# Minibinder variants against a Moraxella DUF2059 protein

The target was a DUF2059 domain-containing protein from Moraxella.

Target sequence: MKLMKKSLTAMLLGISLTFTMNATAQVPSDESLIKFMQLSEMDKAFDLGMKGSLDAQRQVFEAQIAQKEGVTPEQAKQVGMVFEKYVNQVTGQVITPQSRQKINQIFIDVAKKYYTQEEIDAYNEFLSTPIGKSVVQKTNIMTPEYMDELQKLVVQMLIDNPNLDNEKMQQDIEKEIERIFAE

Starting binder sequence: NVFALNAIYRIDLYILKTLKSIVEDSKKKTKSKKTKKYLKDIIEVLDNLIRNMKIKIIIYAML

Predicted starting complex, target first:
């Protein structure tokens, strides 16, 4: 009796799973993905992240220029202002309303390859709640800081563990390439 | 937002490489030995920034 009841229960669950699998196969609509981008504040996160990255790069640029022979701190700051000017000019050539629209469309097209409509609907439902909105704001602040801290760790690992055999490895690779393509 | 961050890092890498190329062309054209020295120093710093951005892209790809 126990085995027969379990088999019937498993068969009924199998039927239910079949209906669920059909529902989860749907490609997300453009509208649902646009709503997801809005609720996740993707444009705001991009703008704040670009500004923060450019500001951080200027600070590192100035600090490293100031360490160069014959460069005063005031000269380094002036070169940093020139750096910022030209970075902003190149940024303005690449980041336009048209290219922003293309970047957003790439997200939509790629997301359709990986997400289902059910998954995007679940995301949008959560992100519409006060807790979901709080998670979005914290994620947008936390993620750049986490990446900056990871970069510090990787740089420190490179300083602490220099590859003394890097030149030998490069020479060995070059010799193998010459061997493979030799006549 | 992880999606925005990937686009930011790759765009930053492009911007830095473009600026490096502009500075390299200026270094080739200048006749001043003093100016060549400063442009060389700037290129070295840009190379460090490019390397750091490549590290960020690699770390991002691991996420």
């Amino acid at each position: 009796m126990k085995l027969m009841k379990k088999s019937l229960t498993a068969m009924l669950l199998g039927i239910s799973l079949t209906f669920t699998m059909n529902a989860t196969a749907q490609v997300p609509s453009d509208e649902s993905l646009i709503k997801f981008m809005q609720l996740s504040e993707m444009d705001k996160a991009f703008d704040l992240g670009m500004k923060g990255s450019l500001d951080a790069q200027r600070q590192v640029f100035e600090a490293q220029i100031a360490q160069k022979e014959g460069v005063t701190p005031e000269q380094a700051k002036q070169v940093g202002m020139v750096f910022e000017k030209y970075v902003n000019q190149v940024t303005g050539q690449v980041i336009t309303p048209q290219s922003r629209q293309k970047i957003n469309q790439i997200f939509i097209d790629v997301a359709k390859k990986y997400y289902t409509q059910e998954e995007i609907d679940a995301y949008n439902e959560f992100l519409s709640t006060p807790i979901g909105k709080s998670v979005v704001q914290k994620t947008n602040i936390m993620t750049p800081e986490y990446m900056d801290e990871l970069q510090k760790l990787v740089v420190q690992m490179l300083i602490d563990n220099p590859n003394l055999d890097n030149e030998k490895m490069q020479q060995d690779i070059e010799k193998e390439i010459e061997r493979i393509f030799a006549e | 937002n992880v999606f925005a961050l990937n686009a930011i890092y790759r765009i930053d890498l492009y911007i830095l490489k473009t600026l490096k190329s502009i500075v390299e062309d200026s270094k080739k054209k200048t006749k001043s030995k003093k100016t060549k020295k400063y442009l060389k120093d700037i290129i070295e710093v840009l190379d460090n920034l490019i390397r750091n951005m490549k590290i960020k892209i690699i770390i991002y790809a691991m996420l």

All structures and binding effects described here were computed rather than measured.

Round 1. V45I was made in the starting design, the first reference. Val45, in binder helix 2, lay against target Phe61, Gln64 and Ile65. Predicted affinity fell, and the mutation was dropped. Ile45 kept those neighbors and reached target Lys68, but binder Lys37 lost its hydrogen bond to the backbone of target Glu69. The extra methyl group may have nudged the adjoining target loop away.

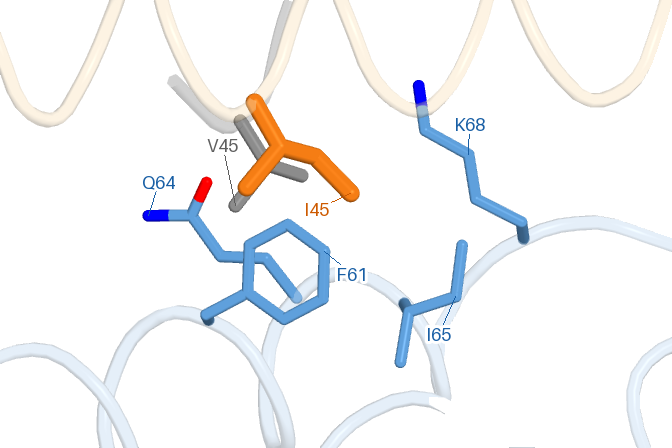
V45I beside target Phe61, Gln64, Ile65 and Lys68, with the old side chain gray, the new one orange and target residues blue. Dashes in these pictures mark polar contacts in a single prediction; the text follows the consensus of the predictions, so the two can differ.

Round 2. D41Y replaced a helix 2 aspartate that rested against target Lys68. The predicted effect was neutral, so the reference stood. Tyr41 touched target Lys68 and Val71 and hydrogen-bonded to the Glu69 backbone, while binder Tyr38 also reached Val71. Binder Lys37 lost its own bond to that backbone, suggesting an exchange of interactions with little net gain.

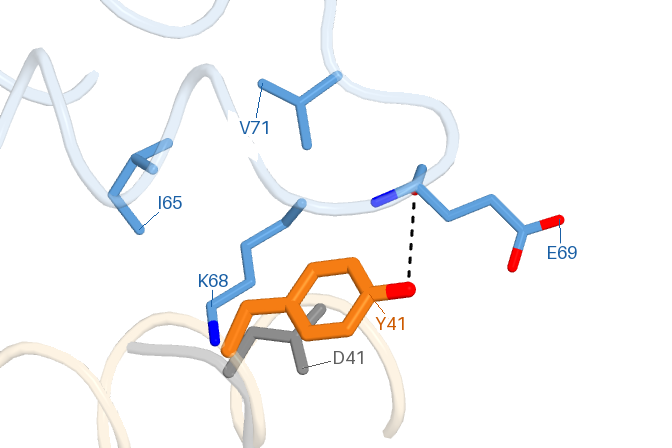
D41Y with target Ile65, Lys68, Glu69 and Val71.

Round 3. I11T+V45Y altered both binder helices. Ile11, in helix 1, had contacted target Phe46 and Ile95, and Val45 had contacted target Phe61, Gln64 and Ile65. The calculation strongly disfavored the pair, which was discarded. No reliable bound arrangement emerged, so new contacts could not be assigned. A small polar residue in a hydrophobic patch and a bulky ring in valine's place could both have contributed.

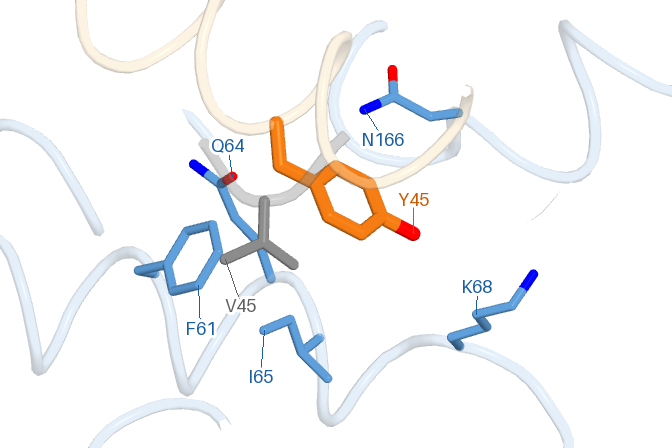
V45Y with target Phe61, Gln64, Ile65, Lys68 and Asn166.

Round 4. I8V+L63M changed Ile8, which faced target Phe46, Gly49 and Met50 from helix 1, and the C-terminal Leu63, which lay on target Tyr146 and Met147. The variant was predicted to bind more tightly and became the reference. Both new residues kept the old partners. Binder Asn1 gained a hydrogen bond to target Ser40 and contact with Met42, and binder Ala7 met target Phe46. The smaller valine may have let helix 1 settle closer, although the mutations were not tested separately.

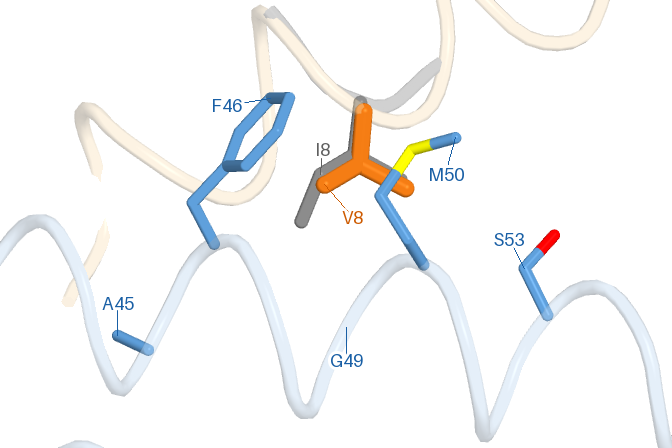
I8V with target Ala45, Phe46, Gly49, Met50 and Ser53.

Round 5. I15H+I59M replaced Ile15 in helix 1, next to target Val87, Val90 and Thr91, and Ile59 in helix 2, among target Met147, Leu150, Gln151 and Val154. The predicted effect was negative, and neither mutation was kept. Met59 retained its partners, but His15 lost Thr91 and binder Leu16 left target Gln57. A polar imidazole may have suited the valine-lined surface poorly, though a cost from the flexible methionine could not be excluded.

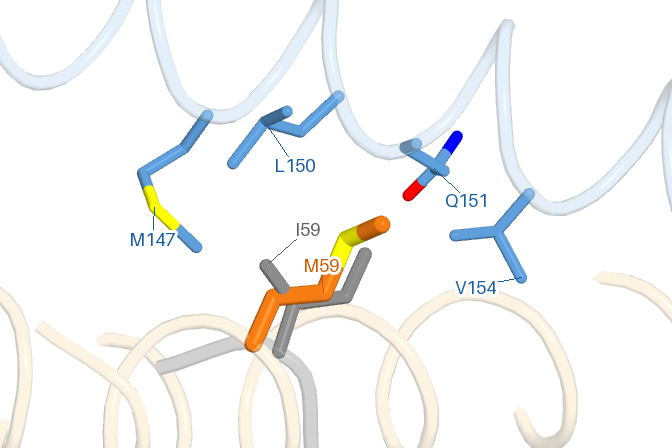
I59M with target Met147, Leu150, Gln151 and Val154.

Round 6. A7L+M63A enlarged Ala7, beside target Phe46, and shortened Met63, which touched target Tyr146 and Met147. Predicted affinity held about level, leaving the reference in place. From helix 1, Leu7 added contact with target Ile103, whereas Ala63 had no lasting partner and binder Asn1 lost its bond to target Ser40. A gain at one end of the binder may have offset a loss at the other.

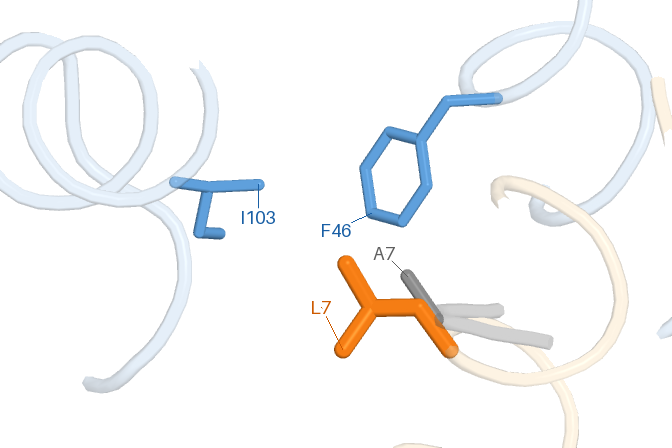
A7L with target Phe46 and Ile103.

Round 7. I59L moved the branch point of the side chain lying among target Met147, Leu150, Gln151 and Val154. The calculation showed no clear preference, and Ile59 stayed. Leu59 held only Leu150 and Val154, and binder Asp12 lost its hydrogen bond to target Gln57. Meanwhile binder Lys56 picked up target Met147 and binder Leu19 reached target Tyr86 and Val87, which possibly compensated.

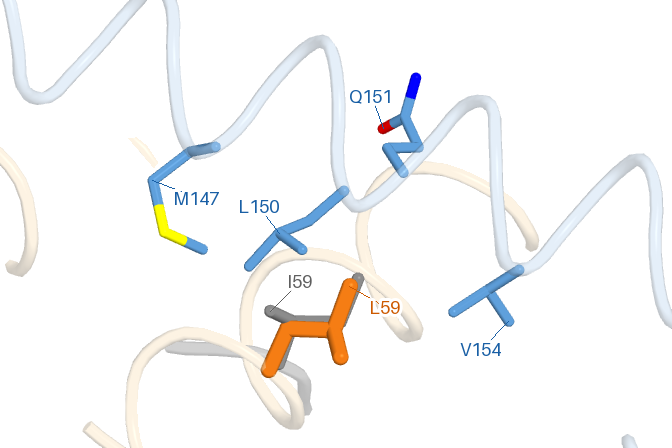
I59L with target Met147, Leu150, Gln151 and Val154.

Round 8. N1H+F3L changed the binder's N-terminal end. Asn1 had hydrogen-bonded to target Ser40, touched Met42 and made a backbone hydrogen bond to Asn140, while Phe3 had leaned on target Met42 and Phe107. This variant was predicted to bind more weakly and was set aside. His1 lay against target Ala45, Val136, Thr139 and Asn140, bonding to the last. Leu3 had no stable contact, and binder Ala7 left target Phe46. Loss of the aromatic anchor was a plausible cause, but the shift at position 1 may have mattered too.

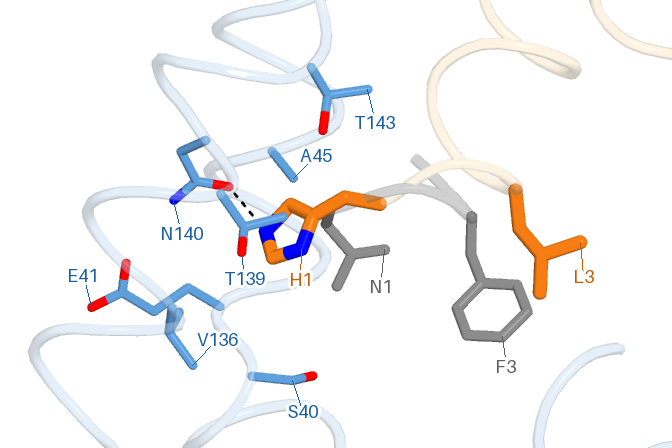
N1H+F3L with target Ser40, Glu41, Ala45, Val136, Thr139, Asn140 and Thr143.

Round 9. D12V removed a helix 1 carboxylate that hydrogen-bonded to target Ser53 and Gln57. Predicted affinity rose, and the mutation joined the reference. Val12 nestled against target Met50, Leu54 and Gln57, and binder Ile11 also reached Met50. The hydrogen bonds had probably not repaid the cost of stripping water from a charge in largely nonpolar surroundings. Valine could cover that surface without such a penalty.

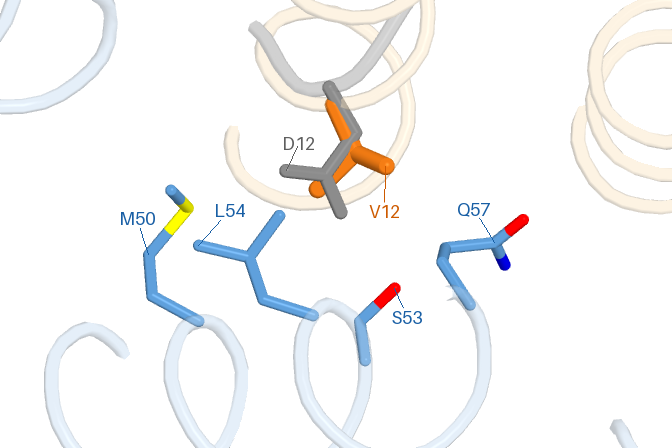
D12V with target Met50, Ser53, Leu54 and Gln57.

Round 10. I22M+I58K replaced Ile22 in helix 1 and Ile58 in helix 2, neither of which had a persistent target contact. The calculation favored the pair, and both were carried forward. Met22 only grazed target Tyr86 and Val90, and Lys58 only brushed target Gln170 and Ile173. These faint contacts did not explain the gain or show which mutation produced it.

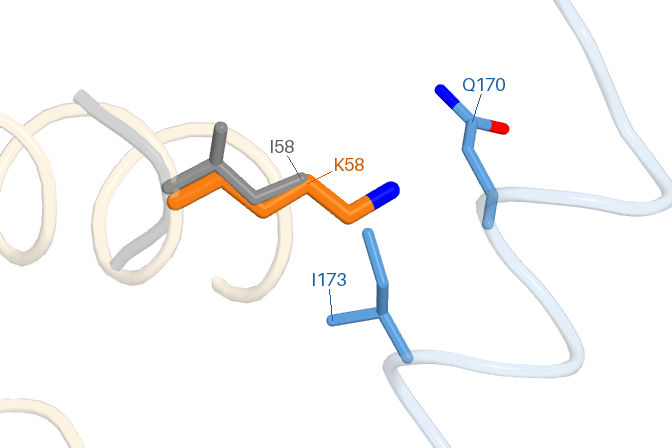
I58K with target Gln170 and Ile173.

Round 11. Y38L+N52D altered helix 2, where Tyr38 skimmed target Gly70 and Asn52 made a backbone hydrogen bond to target Gln151. Predicted binding was essentially unchanged, and the reference was retained. Leu38 had no regular partner. Asp52 kept the backbone bond, which needed no particular side chain, while binder Lys56 lost its hydrogen bond to Gln151. Neither original side chain appeared essential.

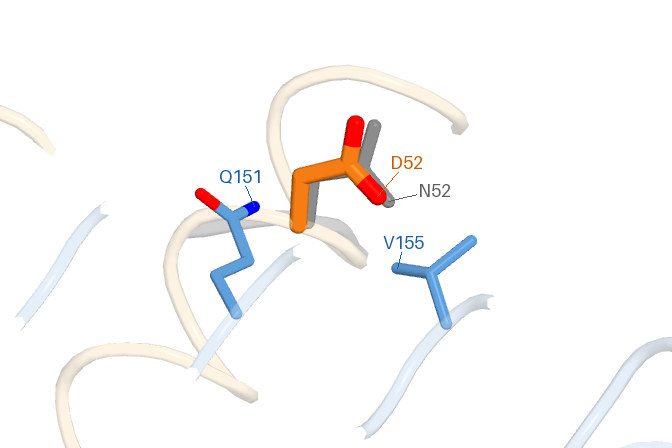
N52D with target Gln151 and Val155.

Round 12. V45Y+I55L combined a larger residue at Val45, against target Phe61, Gln64 and Ile65, with an isomer swap at Ile55, further along helix 2 against target Val154. The pair lowered predicted affinity and was not adopted. Both residues kept their partners. However, the salt bridge to target Lys68 passed from binder Glu44 to Asp41, and binder Ala4 lost target Met42. Crowding at position 45 would fit rounds 1 and 3, although Leu55 may have shared the cost.

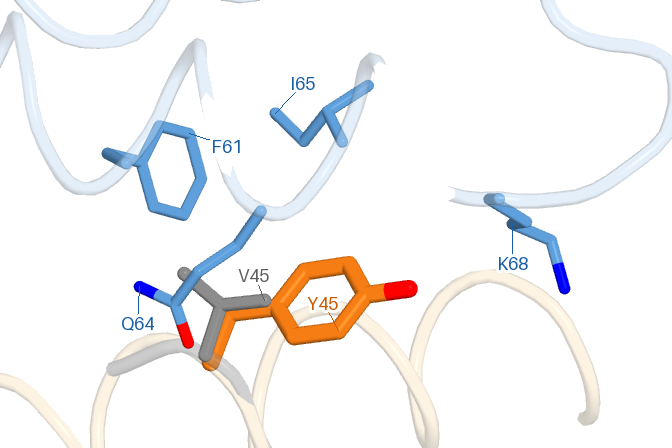
V45Y with target Phe61, Gln64, Ile65 and Lys68.

Round 13. L19M+V45W changed Leu19, which met target Phe83, Tyr86 and Val87 from helix 1, and again Val45, beside target Phe61, Gln64 and Ile65. The calculation disfavored the variant, so the reference remained. Met19 kept its neighbors and Trp45 added target Lys68, which formed a salt bridge with binder Asp41. Yet binder Val12, Leu16 and Ile42 lost target Gln57, Phe83 and Phe61, respectively. The large indole may have propped the surfaces apart.

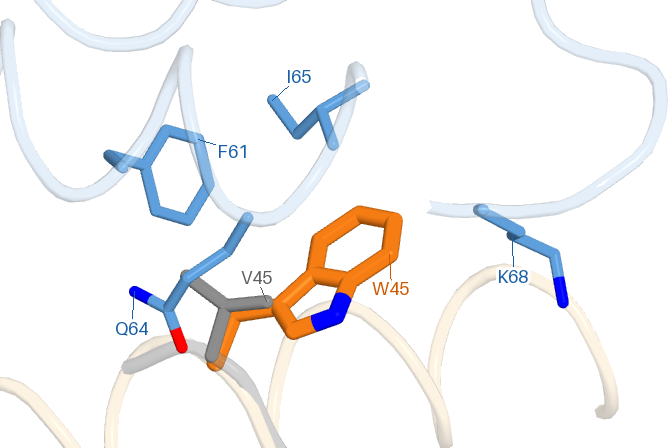
V45W with target Phe61, Gln64, Ile65 and Lys68.

Round 14. R10Y replaced a helix 1 arginine that lay along target Phe181. Predicted affinity scarcely moved, and Arg10 was kept. Tyr10 made no sustained target contact, which suggested that the arginine's interaction with the ring had contributed little.

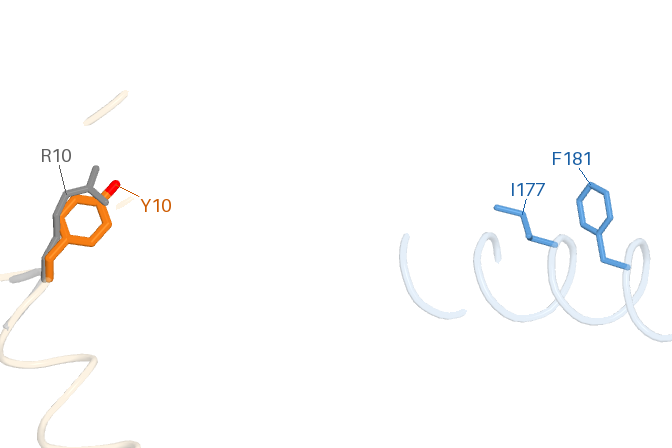
R10Y with target Ile177 and Phe181.

Round 15. V8I+K58I restored two starting residues. Val8 had faced target Phe46, Gly49 and Met50, and Lys58 had lightly touched target Gln170 and Ile173. The predicted effect was negative, so Val8 and Lys58 stayed. Ile8 had the same partners as valine, and Ile58 just reached target Ile177. Binder Asn1 lost its bond to target Ser40, and binder Ala4 lost target Met42 and Ala45. This partly mirrored round 4 and supported the idea that isoleucine lifted the start of helix 1, though position 8 was again not varied alone.

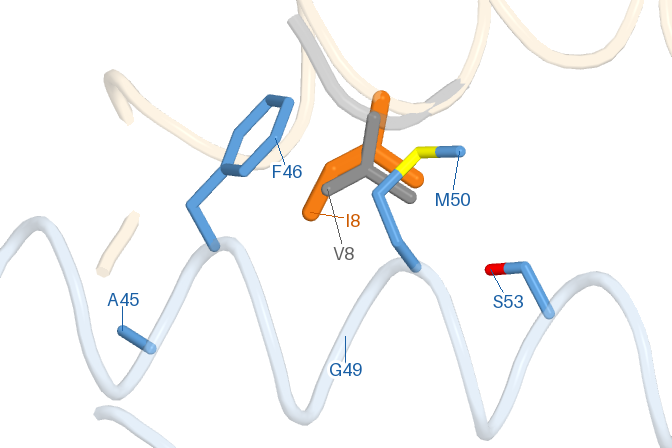
V8I with target Ala45, Phe46, Gly49, Met50 and Ser53.

Round 16. M22W put a large aromatic residue where Met22 made glancing contact with target Tyr86 and Val90. The calculation rated it about equal to the reference, which kept Met22. Trp22 sat more fully against both residues, so covering more of this edge of the site apparently offered little.

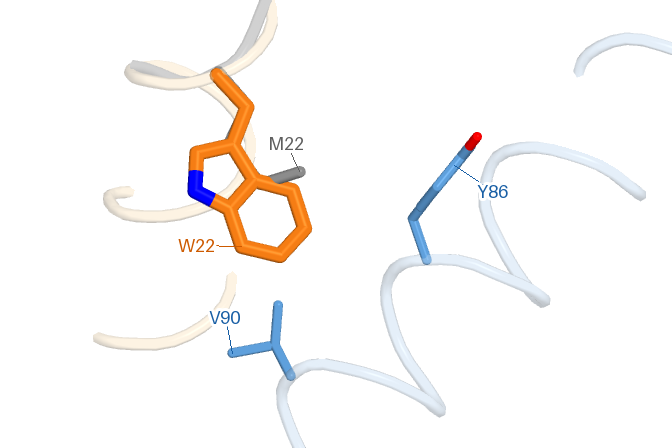
M22W with target Tyr86 and Val90.

Round 17. I15G+Y60R removed the Ile15 side chain from target Val87, Val90 and Thr91 and replaced Tyr60, which touched target Met147 from helix 2. Predicted affinity was about the same, and neither mutation was retained. Gly15 made only marginal contact, while Arg60 still met Met147. Binder Ile11 and Tyr14 reached target Thr91 and Val90, respectively, perhaps covering part of the gap. The contacts did not fully explain this tolerance of glycine, which usually destabilizes helices.

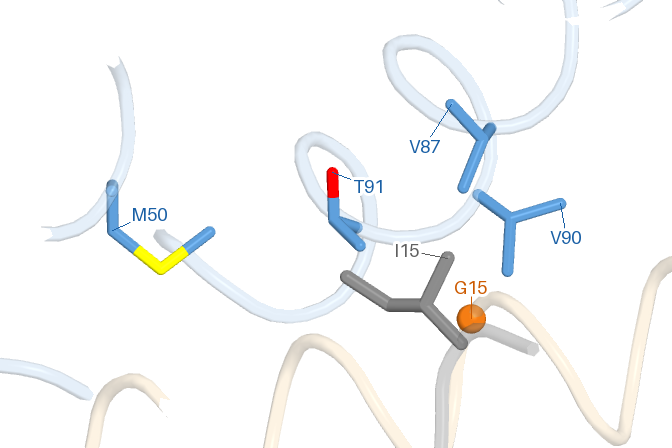
I15G with target Met50, Val87, Val90 and Thr91.

The best design overall was the reference from round 10, carrying I8V+D12V+I22M+I58K+L63M. It was predicted to bind far more tightly than the starting design, and its interface was modelled with confidence.

Final binder sequence: NVFALNAVYRIVLYILKTLKSMVEDSKKKTKSKKTKKYLKDIIEVLDNLIRNMKIKIKIYAMM

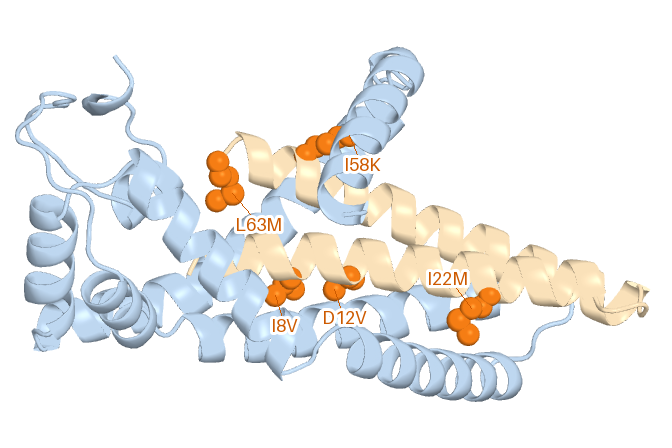
The final complex, with the target pale blue, the binder pale orange and side chains that differ from the start as orange spheres.

Against this target, the predictions favored a largely hydrophobic face on binder helix 1. Phe3, Ala4, Val8, Ile11 and Val12 covered the target surface formed by Met42, Phe46, Met50 and Leu54, and binder Ile15, Leu16 and Leu19 continued over target Phe83, Val87 and Val90. The clearest preference, isolated by a single mutation, was for nonpolar valine over aspartate at position 12. Paired mutations pointed less firmly to valine at 8, a hydrophobic residue at 11, and retention of Asn1 and Phe3.

On binder helix 2, Ile42, Val45, Leu46 and Leu49 surrounded target Phe61, and the calculation favored keeping position 45 as small as valine. Binder Ile59, where leucine also served, and the terminal Met63 covered the region around target Met147. Salt bridges bordered these patches, including binder Glu44 to target Lys68 and binder Lys56 to target Asp148, though neither was tested directly. Met22 and Lys58 were favored together at the binder's periphery, for reasons the contacts left unclear.

The predictions argued against a carboxylate at binder position 12, against isoleucine or an aromatic ring at 45 and, more tentatively, against histidine at 15. Aromatic residues introduced at 10, 22 and 41 brought no predicted benefit, even where they added contacts.